The target was a bacterial thioredoxin: MLKDFVQEEFDTDIKKGVVLLDFYSKTCGPCKMLAFILQDIEKTMGDQVKIIKIPFEENASLVCEYQVEGYPTLIVLKNGKEVNRKSGLQQKPVIIKMIEEA

The starting design was a 90-residue minibinder: MSLLEKFRELLRQYGVDNEEAIDLLERFLDFMEKDFFSAEELSSEFFYNLLYMVAGIQYNEIEFSEEEKEKIREIAEKMKEIIEEFMAER

Modelled complex:
């Protein structure tokens, strides 16, 4: 599943399973490439991961909570707990590996 | 000549002819059209990442040697040149 961040749903969304957070900027080329890559990943792994796209411009408190320092930033949660993160644009195989190792 | 045709011609020069790989390129161009991109966003690194996916489909591979990656970077530079020319024309 791939969805945009919804504050009222977020606590439930991250509670169970593997969740991939994509902290991104709306004006960033690498972020746009990552968005395309994530759409492609969702087609084959959408039942293994919930992908939540979080624009930093509208979500300063969440950015602060996760201590996000650059964009894009990918954070993998397993049952609500952060287990991995990578800053910057990542290739599709790297992202798949992050999901599978969670 | 359309941007798609320019990109397909470039890829053909490097032996990329797999229909699924070309379909990925078409889907990417449609994605670009729906989201306005600035010239700074369309860097050589940006096209490298696209071409990495294209090559993965063409050669049924998920990782490449450093020599193969350098070839992908060479194609990415040429793709950037094509887009810069395309954007400069009115």
């Amino acid at each position: 599943m791939l969805k945009d961040f919804v504050q009222e749903e977020f606590d439930t969304d991250i509670k169970k399973g593997v969740v991939l957070l994509d902290f991104y900027s709306k004006t960033c080329g690498p972020c746009k490439m990552l968005a395309f890559i994530l759409q492609d990943i969702e087609k084959t792994m959408g039942d293994q991961v919930k992908i939540i796209k979080i624009p930093f411009e509208e979500n300063a408190s969440l950015v602060c909570e996760y201590q996000v320092e650059g964009y894009p930033t990918l954070i993998v949660l397993k049952n609500g707990k952060e287990v991995n993160r990578k800053s910057g644009l990542q290739q599709k195989p790297v992202i798949i590996k992050m999901i599978e190792e969670a | 000549m359309s941007l798609l045709e320019k990109f397909r011609e470039l890829l053909r020069q490097y032996g990329v002819d797999n229909e699924e790989a070309i379909d990925l390129l078409e889907r990417f161009l449609d994605f670009m059209e729906k989201d306005f991109f600035s010239a700074e966003e369309l860097s050589s690194e940006f096209f490298y990442n696209l071409l990495y996916m294209v090559a993965g489909i063409q050669y049924n591979e998920i990782e490449f040697s450093e020599e193969e990656k350098e070839k992908i970077r060479e194609i990415a530079e040429k793709m950037k040149e094509i887009i810069e020319e395309f954007m400069a024309e009115r």

The site centred on a target helix presenting the nonpolar Met33, Phe36 and Ile37, with Lys32 at one end and Asp40 and Lys43 at the other. Target Leu89, Gln91 and Pro93 lay alongside. The binder covered this surface with its second and third helices and adjoining loops. All structures and outcomes described here were computed, and remain predictions that no measurement has verified.

Round 1 tried Phe46Leu/Leu50Gln in the binder's third helix, where Phe46 rested on target Gly29 and Met33, and Leu50 grazed target Met33 and Phe36. So edited, the binder was predicted to bind less strongly. It could not be placed reliably on the target, perhaps because a smaller side chain and a polar one covered the nonpolar patch poorly.

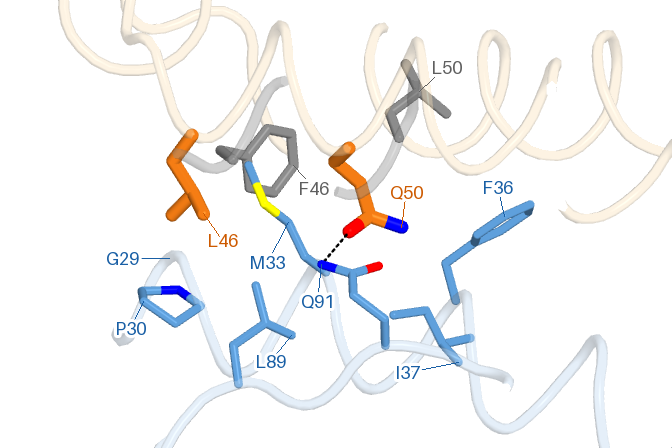
Phe46Leu/Leu50Gln near target Gly29, Met33 and Phe36, with old side chains in gray, new ones in orange and target residues in blue. The close-ups each come from a single predicted structure, whose polar contacts are dashed; the text follows the consensus of the predictions, so the two can differ.

Round 2 introduced Asp35Gln/Phe46Met/Ile62Glu. Binder Asp35 had formed a salt bridge with target Lys32, Phe46 had covered target Gly29 and Met33, and Ile62 had leaned on target Pro93. The predicted consequence for complex formation was a gain, and this variant became the working design. Gln35 made a backbone hydrogen bond with Lys32, Met46 kept only Met33, and Glu62 brushed Pro93. Binder Met53 reached target Lys92, while binder Asn49 lost its hydrogen bond to target Gln91. No single substitution could be credited.

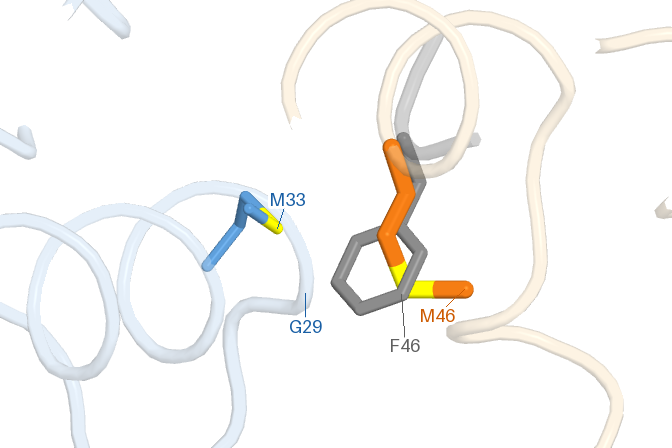
Phe46Met beside target Gly29 and Met33.

Round 3 tested Leu24Arg/Phe31Ser/Glu41Ser. In the binder's second helix, Leu24 touched target Phe36, and Phe31 spanned target Lys32, Ala35, Phe36 and Gln39. Binder Glu41 met target Gly29 and paired with Lys32. With these substitutions, the modelled binder appeared to hold far less tightly. No dependable arrangement emerged, plausibly because nonpolar packing and a salt bridge were removed together.

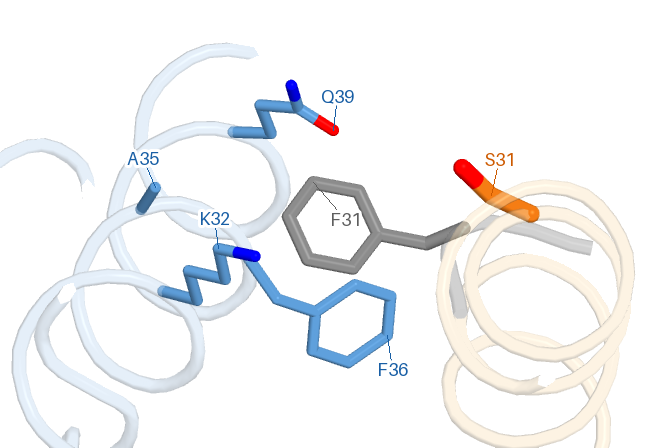
Phe31Ser, overlaid on the earlier pose, with target Lys32, Ala35, Phe36 and Gln39.

Round 4 made Leu24Ile/Phe28Val. Both old residues lay against target Phe36, and Phe28 also touched target Met33. The computed verdict was strongly detrimental. The binder's placement became uncertain, suggesting that nonpolar character alone was insufficient: beta-branched side chains have a different reach and tend to suit helices less well.

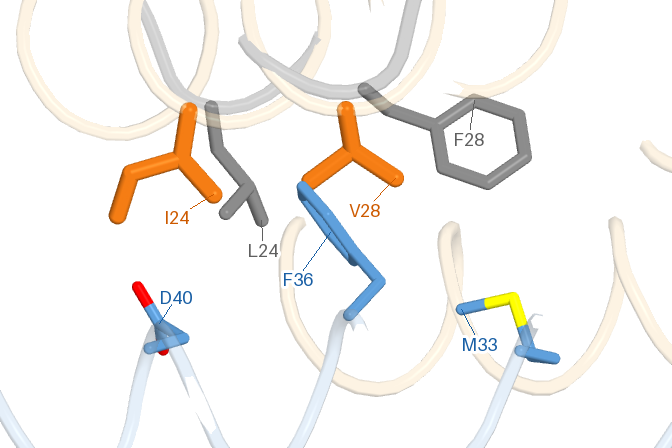
Leu24Ile/Phe28Val, overlaid on the earlier pose, with target Met33, Phe36 and Asp40.

Round 5 examined Gln35Asp/Ser44Lys. Binder Gln35 had its backbone hydrogen bond with target Lys32, whereas Ser44, in the third helix, had no lasting partner on the target. Predicted binding fell far below that of the working design. Asp35 regained its salt bridge to Lys32, and binder Tyr52 lost contact with target Pro93. These small changes did not explain so large a loss.

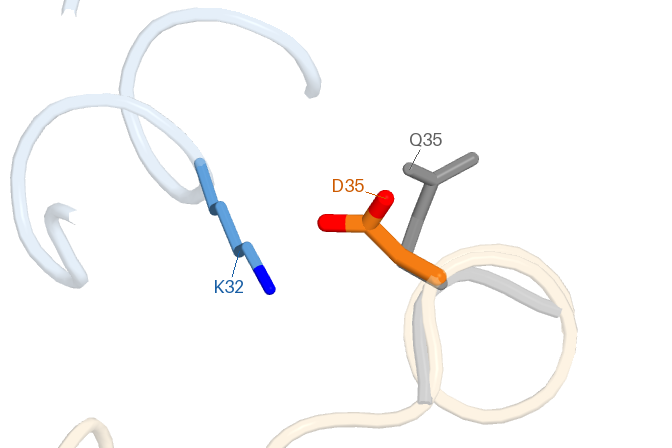
Gln35Asp beside target Lys32.

Round 6 made the single substitution Phe37Val, at a binder loop residue that lay against target Lys32. The edited binder was expected to bind less strongly. Valine scarcely reached the lysine, which also lost its contacts with binder Phe31 and Gln35. The larger ring probably helped to enclose the lysine's hydrocarbon stem.

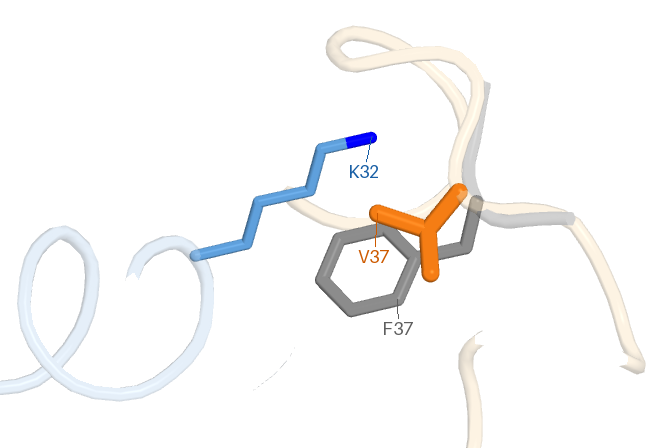
Phe37Val beside target Lys32.

Round 7 tried Phe31Glu, replacing the ring that spanned target Lys32, Ala35, Phe36 and Gln39. The modelled result was a large loss in complex formation. No reliable binding geometry remained. A carboxylate presumably could not replace the ring's broad packing, even with a lysine nearby.

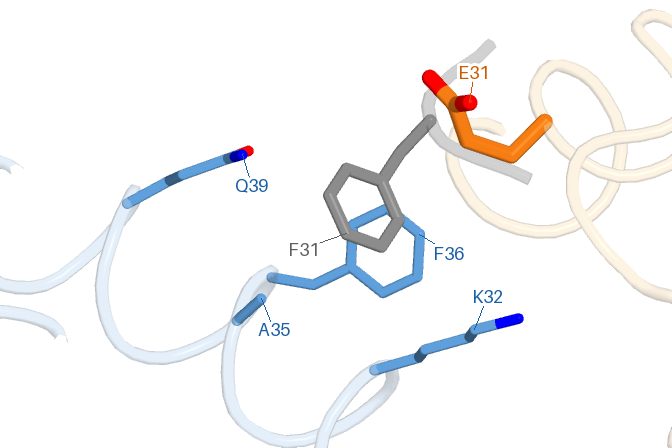
Phe31Glu among target Lys32, Ala35, Phe36 and Gln39.

Round 8 tested Phe31Tyr/Leu50Phe, altering the same ring and the leucine that grazed target Met33 and Phe36. In the prediction, the binder appeared to hold more tightly, and both substitutions were carried forward. Tyr31 kept most of the ring's contacts and added a hydrogen bond to the backbone of target Lys32. Phe50 settled onto Met33, although binder Met53 left target Ile37. Either new residue, or both, could have supplied the gain.

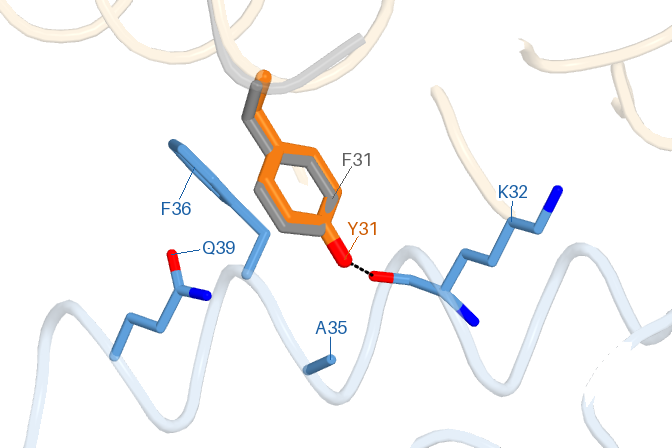
Phe31Tyr among target Lys32, Ala35, Phe36 and Gln39.

Round 9 introduced Leu24Met/Phe28Met/Tyr31Glu. All three old residues touched target Phe36; Phe28 also met target Met33, and Tyr31 met target Lys32 and Gln39. The variant was computed to be strongly detrimental. Its contacts could not be assigned with confidence, but removing two rings probably dismantled the cover over Phe36.

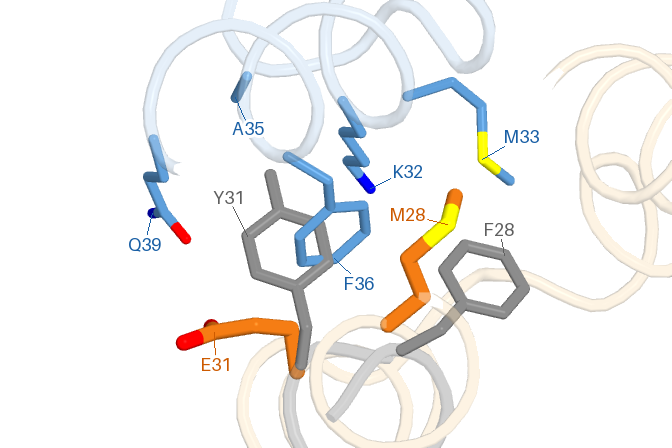
Tyr31Glu and Phe28Met near target Lys32, Met33, Phe36 and Gln39.

Round 10 made Tyr52Gln/Glu62Ile. Binder Tyr52 lay on target Gln91 and Pro93, and binder Glu62 by now also rested on Pro93. Predicted binding dropped sharply relative to the working design. The complex was poorly defined. Aromatic rings often stack well on proline, so losing the tyrosine may have mattered, though its effect was not isolated.

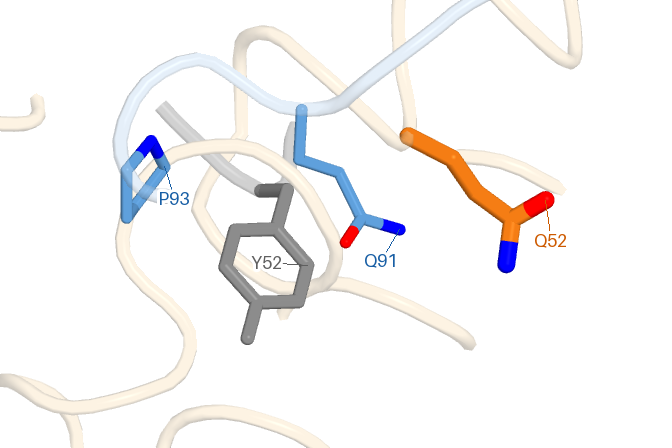
Tyr52Gln, overlaid on the earlier pose, with target Gln91 and Pro93.

Round 11 examined Phe28Met/Tyr59Phe. Binder Phe28 bridged target Met33 and Phe36, while Tyr59, in the third helix, made no persistent target contact. Edited in this way, the binder was predicted to bind far less strongly. Met28 kept Phe36 but lost Met33, and binder Met53 shifted from target Asp40 to Ile37. The broken bridge was a likely cause, although an indirect effect of Tyr59Phe could not be excluded.

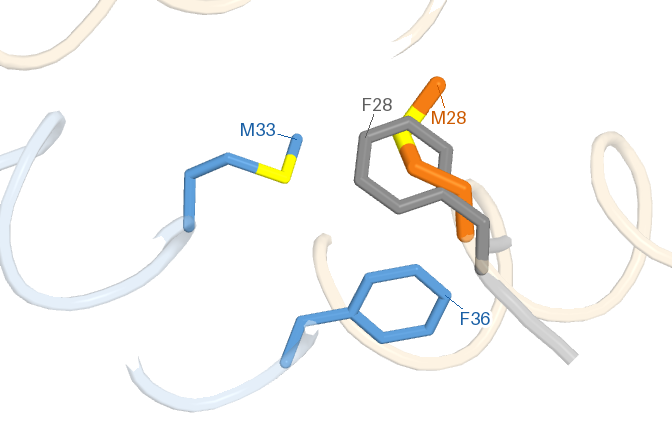
Phe28Met beside target Met33 and Phe36.

Round 12 tried Phe50Ala/Met53Gly/Glu62Arg. Binder Phe50 covered target Met33, Met53 touched target Phe36 and Asp40, and Glu62 met target Pro93. The computed consequence was a large loss of binding. The binder found no well-defined position. The two truncations probably hollowed the interface, and glycine may also have loosened the third helix.

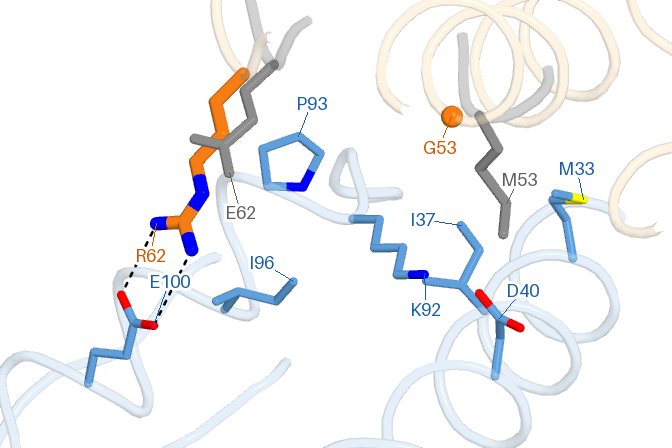
Met53Gly and Glu62Arg near target Ile37, Asp40, Lys92 and Pro93.

Round 13 tested Tyr31Glu/Glu62Ile, replacing the ring that was hydrogen-bonded to target Lys32 and the loop residue on target Pro93. With this pair, the modelled binder appeared to hold much less tightly. Its placement was again unreliable, consistent with the effect of glutamate alone at binder position 31.

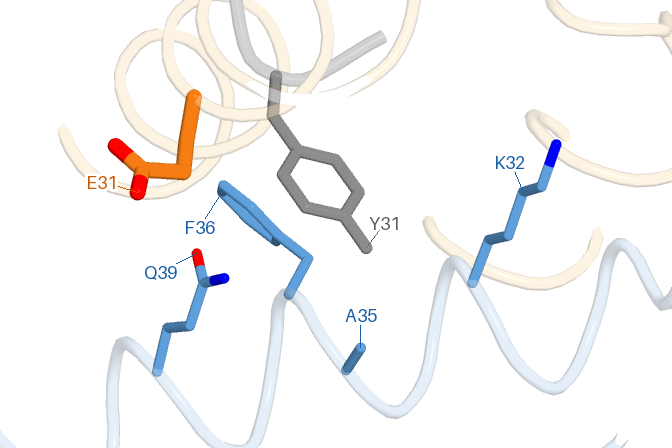
Tyr31Glu, overlaid on the earlier pose, with target Lys32, Ala35, Phe36 and Gln39.

Round 14 made Glu41Pro, at the binder loop residue that touched target Gly29 and formed a salt bridge with target Lys32. The predicted verdict was strongly detrimental. No trustworthy complex resulted. Proline both removed the charge and restricted the backbone, and either could have been responsible.

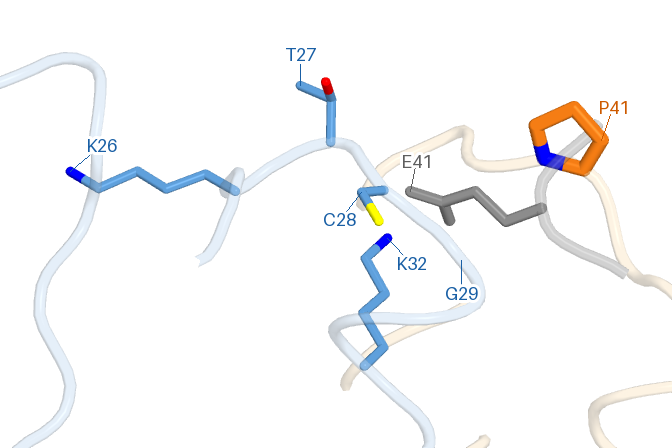
Glu41Pro near target Cys28, Gly29 and Lys32.

Round 15 introduced Tyr31Trp/Glu45Trp/Met46Val. Binder Tyr31 lay across target Lys32, Phe36 and Gln39, Glu45 touched target Leu89, and Met46 touched target Met33. Computed binding was far down against the working design. The new contacts were uncertain; the tryptophans may have been too bulky, or valine too short.

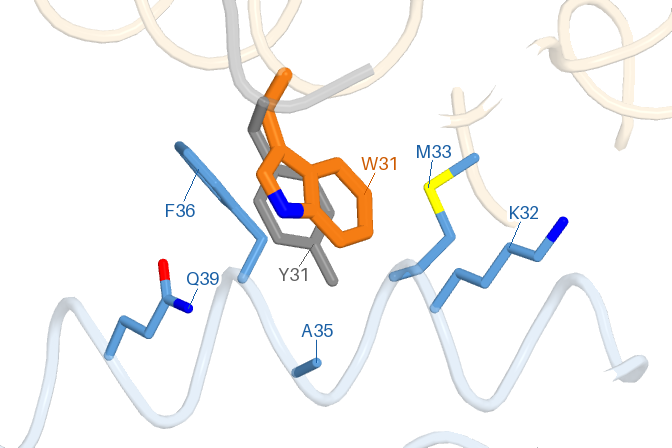
Tyr31Trp near target Lys32, Met33, Phe36 and Gln39.

Round 16 examined Tyr31Leu/Phe50Met/Tyr52Ser. These binder rings lay, respectively, on target Lys32, Phe36 and Gln39, on target Met33, and on target Gln91 and Pro93. The edited binder was expected to bind far less strongly. It had no convincing position on the target, perhaps because three broad packing surfaces had gone at once.

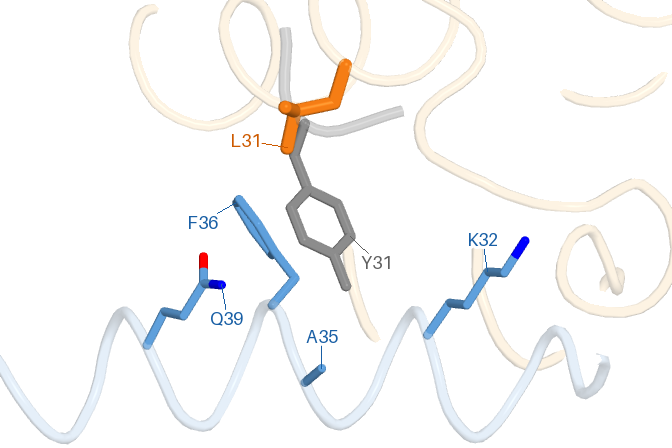
Tyr31Leu, overlaid on the earlier pose, with target Lys32, Ala35, Phe36 and Gln39.

Round 17 tried Met46Phe, where the binder's methionine touched only target Met33. The predicted consequence for complex formation was a large gain, and the substitution was kept. Phe46 lay against both target Lys32 and Met33. Binder Phe36 gained a backbone hydrogen bond with Lys32, binder Glu41 gained a hydrogen bond to the backbone of target Cys28, and binder Asn49 reached Met33, although binder Glu45 left target Leu89. The rigid ring probably seated the neighbouring loop better, which suggested that round 2 had gained in spite of its methionine.

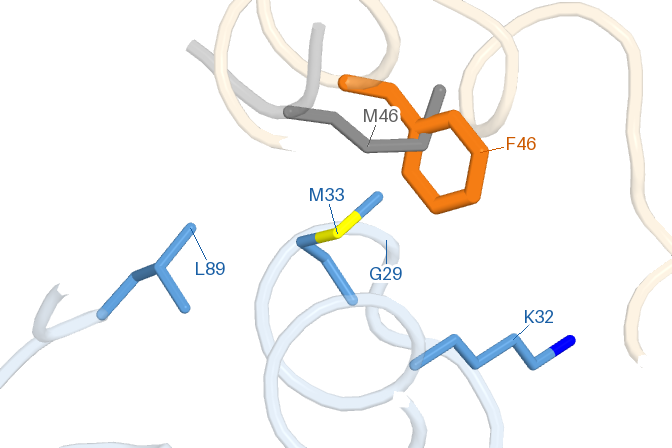
Met46Phe among target Gly29, Lys32, Met33 and Leu89.

That variant was the best design overall: MSLLEKFRELLRQYGVDNEEAIDLLERFLDYMEKQFFSAEELSSEFFYNFLYMVAGIQYNEEEFSEEEKEKIREIAEKMKEIIEEFMAER

It differed from the start by Phe31Tyr/Asp35Gln/Leu50Phe/Ile62Glu and was predicted to bind far better, with a confidently modelled interface.

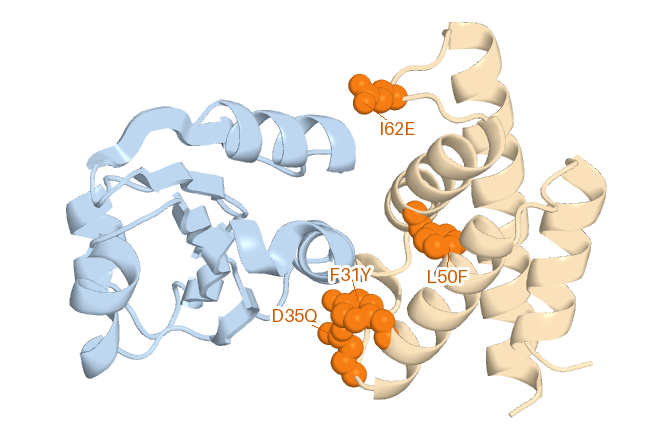
The final complex, with the target in pale blue, the binder in pale orange and side chains that differ from the start as orange spheres.

The predictions favored a broad nonpolar cover over target Met33 and Phe36, supplied by binder Leu24, Phe28, Phe46, Phe50 and Met53, with tyrosine or phenylalanine at position 31. They also favored enclosing target Lys32, with binder Tyr31, Phe37 and Phe46 against it and Glu41 paired with its charge. The evidence was clearest at binder positions 31, 37, 41 and 46, each of which was changed alone. Binder Tyr52 and Glu62, near target Gln91 and Pro93, and binder Gln35 were supported only by combined substitutions, and the salt bridge from binder Arg27 to target Asp40 went untested. The predictions disfavored glutamate at 31, valine at 37, proline at 41 and methionine in place of phenylalanine at 46, along with most combinations that replaced the packing residues with smaller or polar side chains.